# A nanobody against a bacterial ester cyclase, edit by edit

A phenylalanine in a loop of the target, a bacterial ester cyclase, lay at the centre of the site studied here. It offered a binder both an aromatic ring to lean on and a backbone for hydrogen bonding. The binder was a nanobody of 124 residues. Every structure and outcome below reflected a computational prediction of the interface, and none was measured in a laboratory.

Target sequence: MKNKYLPFLLIAMVAACTAPQPQKIKDPLEINRTIGQRYFEEVWNQGKVDLLDSLLAPGYINHTPSAPTVPGPEGLKPIVLAIRKAFPDLHYEIQDMIPAPGYLTMRVVMTGTQQDTLFGLPPTGKPVKVLQINIEKIVDGRIAEHWRVTDELTMMKQLGVVK

Starting nanobody: QVQLVETGGGLVQPGGSLRLSCTASGFSLGWYFMNWVRQAPGKGLEWLSGILGLFNFKSYADSVKGRFTISRDNAKNTLYLQMNSLQPDDTAVYFCARSEGPIKGNLPDPKIYWGQGTQVTVSS

Residues were numbered sequentially along each chain, not by an antibody scheme. At the start, the nanobody's W31 in CDR1 nestled among target residues A67, P68, P78, I79, A82 and the central F119. In CDR2, L52 and L54 also met target F119, while F55 and F57 reached the target helix bearing E152, M155 and M156. CDR3 touched target P122 and V161. Each variant was built on, and compared with, the best design up to that point, called the parent sequence.

## CDR3 and CDR1 beside the target loops

The edit P102S replaced a CDR3 proline that had rested against target V161. The modelled interaction got much stronger, and this variant became the parent sequence. The serine only grazed target P122, but the nanobody shifted its position. Its W31 gained a hydrogen bond to the backbone of target P68, its L52 moved from target F119 and M156 to G120 and L121, and its F33 lost a backbone hydrogen bond with target F119. Removing the rigid proline probably let the other loops settle more favorably.

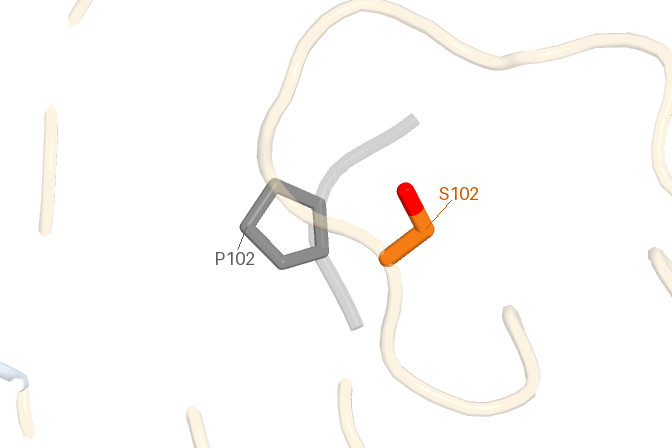
P102S, with the old binder laid onto the new pose, the old side chain gray and the new one orange, and no target residue (blue in other close-ups) near enough to be drawn. Here and below, any dashes link polar atoms that lie close in one sampled model; the description keeps to bonds found in a majority of the models.

The next variant paired F33S in CDR1 with E100F in CDR3. F33 had lain against target G120, and E100 had brushed target P122. The pair was far inferior by the score and was dropped. No reliable placement of the nanobody emerged. Losing the ring at 33 or gaining one at 100 could each have been responsible.

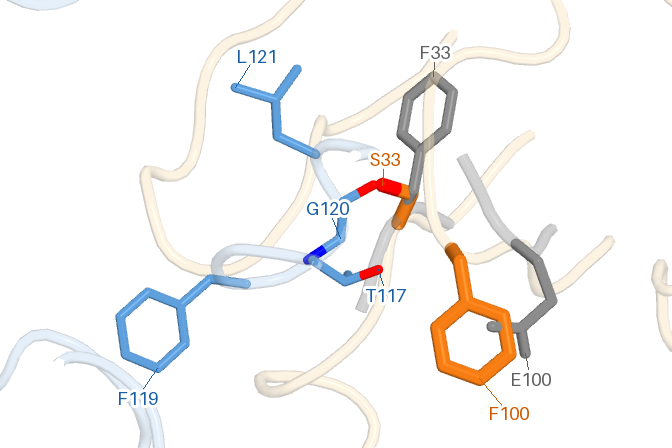
F33S and E100F, laid onto the parent's pose, beside target T117, F119, G120 and L121.

## CDR2 between the F119 loop and the M156 helix

Two CDR2 edits, L54F and F57Y, came together. L54 had contacted target L118, F119, L121 and M156 and shared a backbone hydrogen bond with F119, while F57 had covered target M156, V161 and V162. The modelled interaction got weaker, so the parent sequence stayed. F54 reached target S66, I83 and M155 but gave up L121, M156 and the hydrogen bond. Y57 lacked the contact with target V161, and the nanobody's G53 lost its own backbone bond to target F119. The added bulk may have pried CDR2 away from that loop.

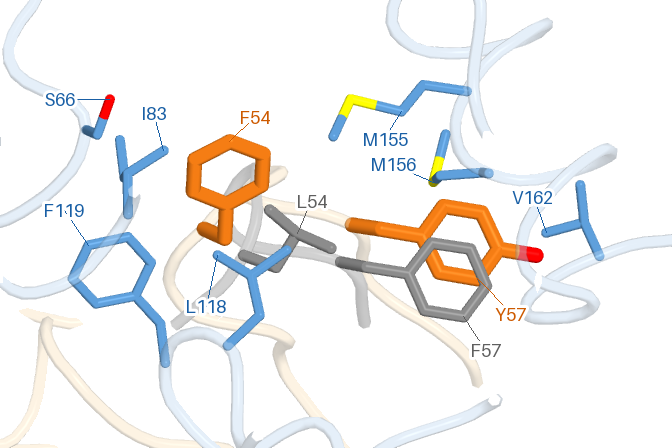
L54F and F57Y among target S66, I83, L118, F119, M155, M156 and V162.

F57L put a smaller, branched side chain in place of the ring that sat on target M156, V161 and V162. By the score this variant was far inferior, and the prediction could not settle on a bound arrangement. Leucine kept the hydrophobic character, so this patch seemed to need the reach or flat face of a ring as well.

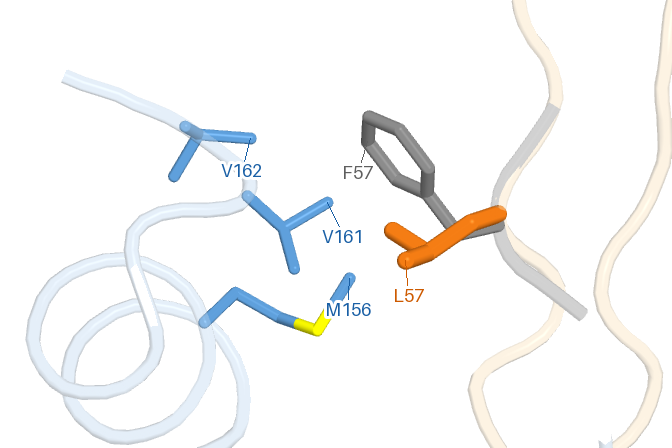
F57L, laid onto the parent's pose, with target M156, V161 and V162.

Another variant combined G53Y in CDR2 with E100F. The glycine had been bonded backbone to backbone with target F119, and the glutamate had lightly touched target P122. A much weaker modelled interaction followed. Y53 lay against target P65, S66, A67 and P68, while F100 skimmed target T117 and G120. The nanobody's F55 gained target L159, but both CDR2 backbone bonds to target F119 disappeared, and its L54 and F57 left target M156. A side chain at 53 plausibly displaced CDR2, although E100F may have contributed.

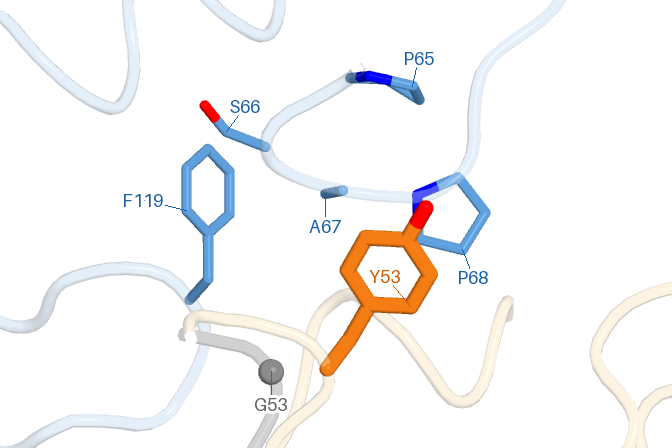
G53Y beside target P65, S66, A67, P68 and F119.

F57Y was then made alone, adding a hydroxyl to the ring over target M156, V161 and V162. The variant was superior by the score and became the parent sequence, now carrying P102S and F57Y. Tyrosine touched the same residues, so the contacts did not explain the gain. The result did point to L54F as the likely liability in the earlier pair.

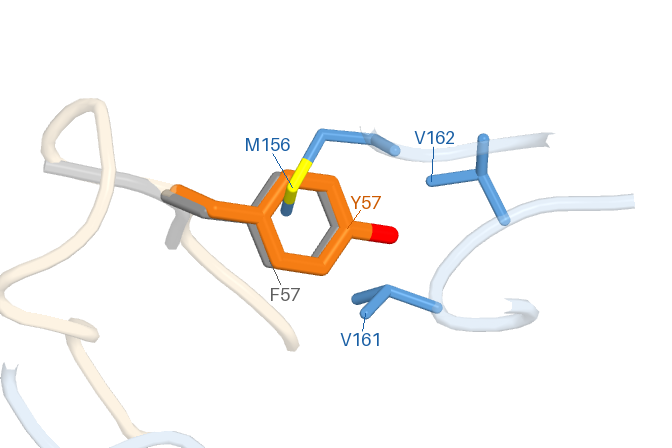
F57Y against target M156, V161 and V162.

## Along the target loop from L118 to P122

In CDR1, F33I exchanged the ring lying on target G120 for a beta-branched side chain. The modelled interaction got much weaker, and the edit was not kept. Isoleucine still contacted G120, leaving no obvious lost partner. One possibility was that a flat ring covered the exposed backbone of a glycine better than a branched group could.

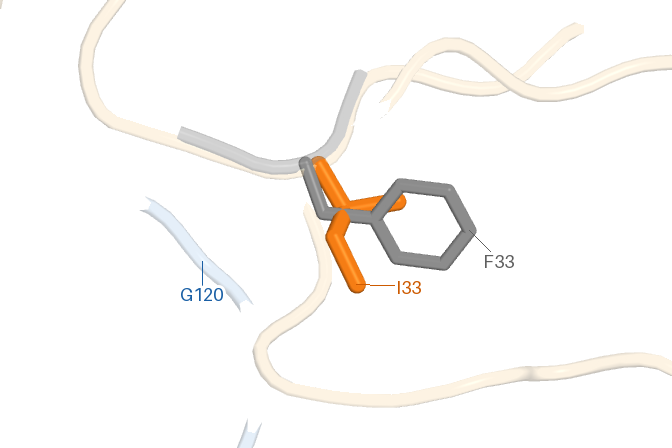
F33I next to target G120.

L54N placed a polar amide where the CDR2 leucine had met target L118, F119 and M156 and bonded to the F119 backbone. This variant proved far inferior by the score, with no dependable docking. Burying an amide among nonpolar groups was probably costly. Taken with the L54F variant, it suggested a niche for a hydrophobic side chain of moderate size.

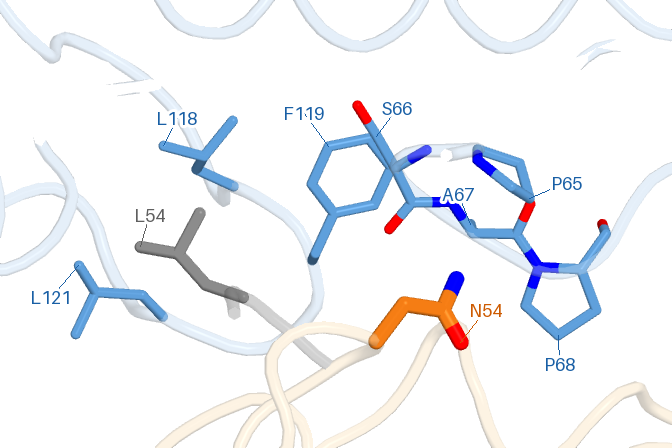
L54N, laid onto the parent's pose, near target P65 to P68, L118, F119 and L121.

S102D introduced a negative charge at the CDR3 serine that had grazed target P122. The modelled interaction was essentially unchanged, and the parent sequence kept its serine. Aspartate made no lasting contact with the target. This fitted the idea that the earlier gain had come from removing proline more than from adding serine.

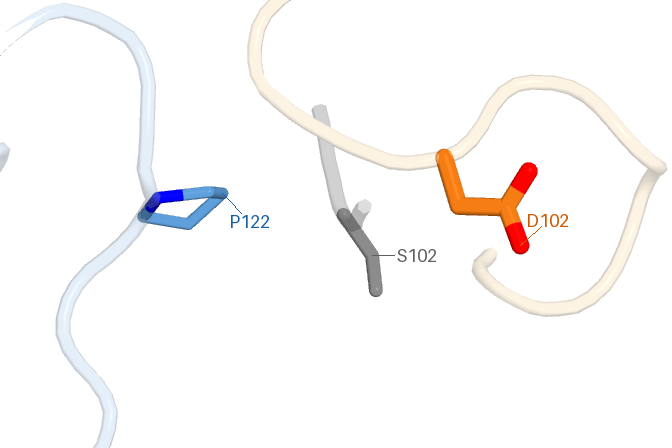
S102D near target P122.

## The nanobody's aromatic residues and their neighbours

Y57R swapped the CDR2 ring on target M156, V161 and V162 for a long, positively charged side chain. The result was far inferior by the score. The nanobody shifted, its arginine only just reached target E152, and its F55 picked up target T150. As with leucine here, the likely cost was the loss of an aromatic cover for the nonpolar patch.

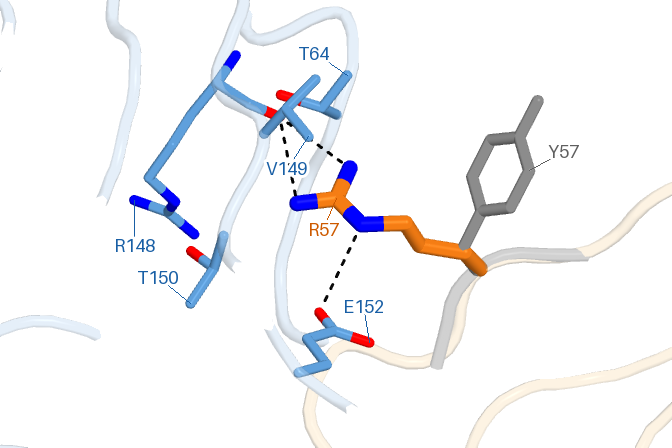
Y57R, with the old binder laid onto the new pose, near target T64, R148, V149, T150 and E152.

F33Y and P108G were tried together. F33 had rested on target G120, whereas P108 in CDR3 had made no consistent target contact. The modelled interaction got stronger, and both edits joined P102S and F57Y in the parent sequence. Y33 stayed on G120, G108 found no steady partner, and the nanobody's G101 gained a backbone hydrogen bond with target G120. A more flexible CDR3 or the new hydroxyl might have enabled that bond, but neither edit was tested alone.

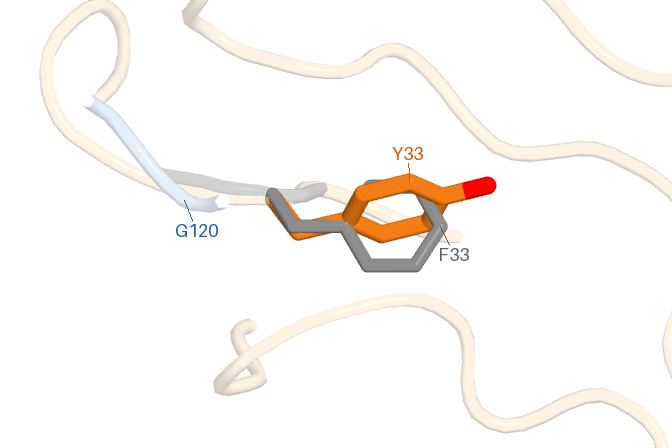
F33Y against target G120.

F55I removed the CDR2 ring that had leaned on E152, M155 and M156 of the target helix. The score placed this variant far below the parent sequence, and its position on the target was uncertain. The shorter isoleucine probably could not span the two methionines, whose flexible, sulfur-bearing side chains generally suit aromatic partners.

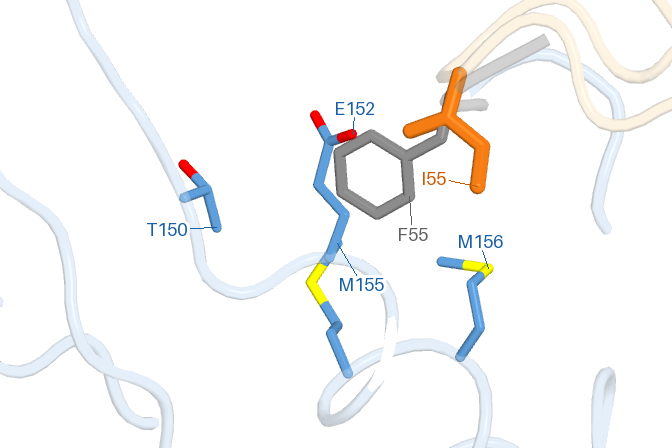
F55I with target T150, E152, M155 and M156.

G53M added a flexible side chain at the CDR2 glycine bonded to the backbone of target F119. The modelled interaction got weaker. Methionine contacted target P65, A67 and P68, but the backbone bonds from positions 53 and 54 to target F119 were lost, and the nanobody's L54 and Y57 came off target M156. This echoed the G53Y variant and suggested that CDR2 needed glycine to lie close to the loop.

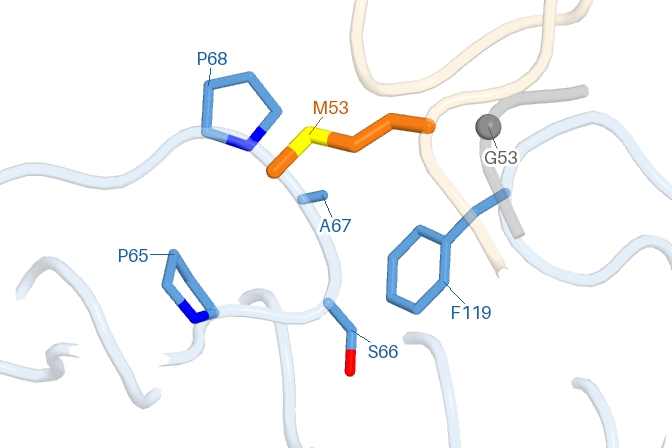
G53M beside target P65, S66, A67, P68 and F119.

## From target P68 across to P122

W31I replaced the CDR1 tryptophan that had fitted among target A67, P68, P78, I79, A82 and F119, with hydrogen bonds to the backbones of P68 and G120. The variant was far inferior by the score and yielded no trustworthy complex. Isoleucine was presumably too small to bridge these segments, and it lacked the hydrogen bond donor of the indole ring.

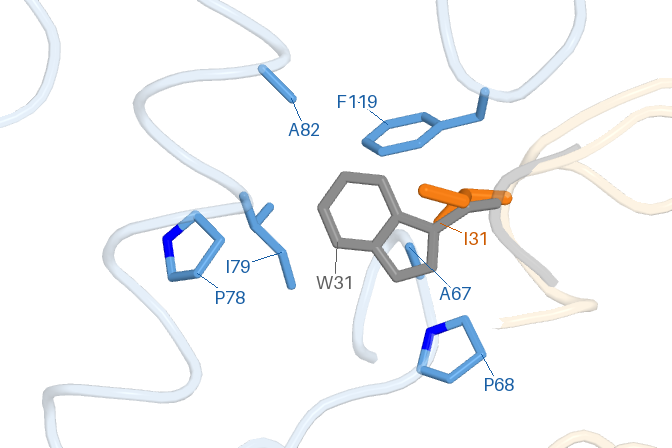
W31I, laid onto the parent's pose, among target A67, P68, P78, I79, A82 and F119.

S28I in CDR1 was combined with F55R in CDR2. The serine had made glancing contact with target P68, and the phenylalanine had lain on target E152, M155 and M156. The modelled interaction got much weaker. I28 settled against P68 and R55 formed a salt bridge with E152, but position 55 no longer touched either methionine. In light of F55I, the missing ring was the likelier cause, though the effect of S28I was not separated.

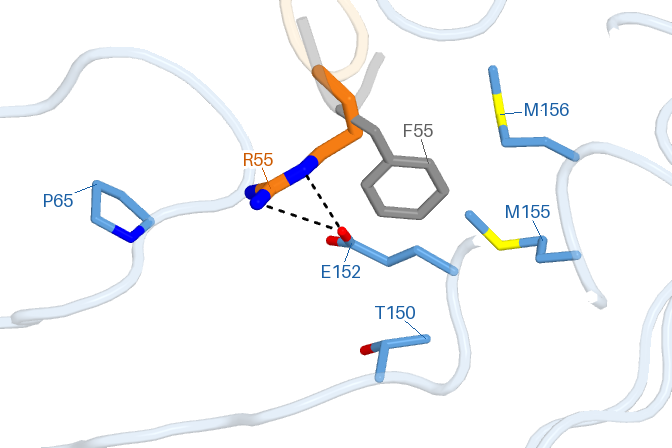
F55R with target P65, T150, E152, M155 and M156.

E100Q neutralized the CDR3 glutamate that had skirted target G120 and P122. By the score it was far inferior, and the nanobody could not be placed with confidence. Such faint contacts did not account for so large a loss. The charge may have helped to shape CDR3, which would also fit the two variants containing E100F.

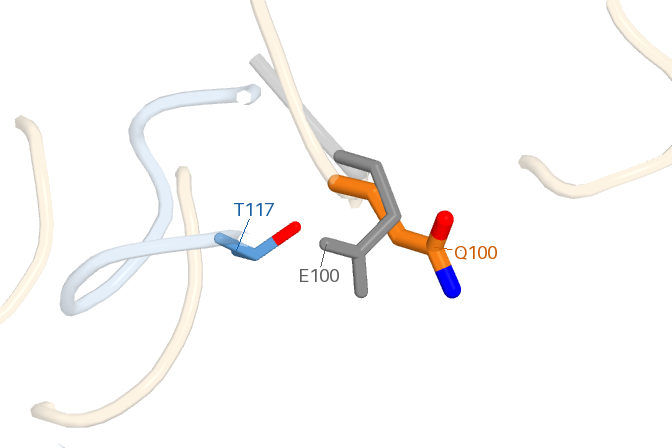
E100Q, laid onto the parent's pose, near target T117.

## The interface as a whole

The best design carried F33Y, F57Y, P102S and P108G. Its modelled interaction was much stronger than that of the starting nanobody, and its interface was predicted with confidence.

Final nanobody: QVQLVETGGGLVQPGGSLRLSCTASGFSLGWYYMNWVRQAPGKGLEWLSGILGLFNYKSYADSVKGRFTISRDNAKNTLYLQMNSLQPDDTAVYFCARSEGSIKGNLGDPKIYWGQGTQVTVSS

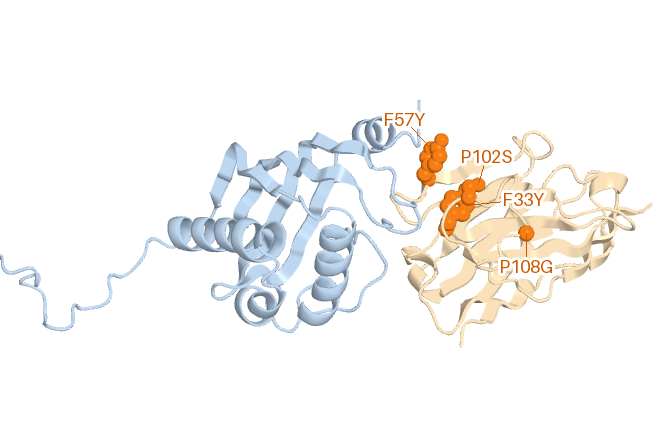
The whole final complex, with the target pale blue, the nanobody pale orange and the side chains that differ from the start as orange spheres.

The predictions favored a binder that paired its backbone with the target loop at F119 and G120, through positions 31, 53, 54 and 101, and covered the nonpolar surfaces on either side. In CDR1, that meant tryptophan at 31 between target P68, I79 and F119, and an aromatic ring at 33 over target G120. In CDR2, it meant glycine at 53, leucine at 54, phenylalanine at 55 against the target's helix methionines, and a ring at 57, preferably tyrosine, over target M156, V161 and V162. In CDR3, they favored glutamate at 100 and serine or aspartate over proline at 102, while glycine at 108 was supported only alongside Y33.

The predictions argued against replacing the interface rings with branched or charged side chains, adding bulk at 53, making 54 larger or polar, and removing the charge at 100. New contacts, even a salt bridge, did not rescue variants that gave up the backbone pairing or the aromatic cover.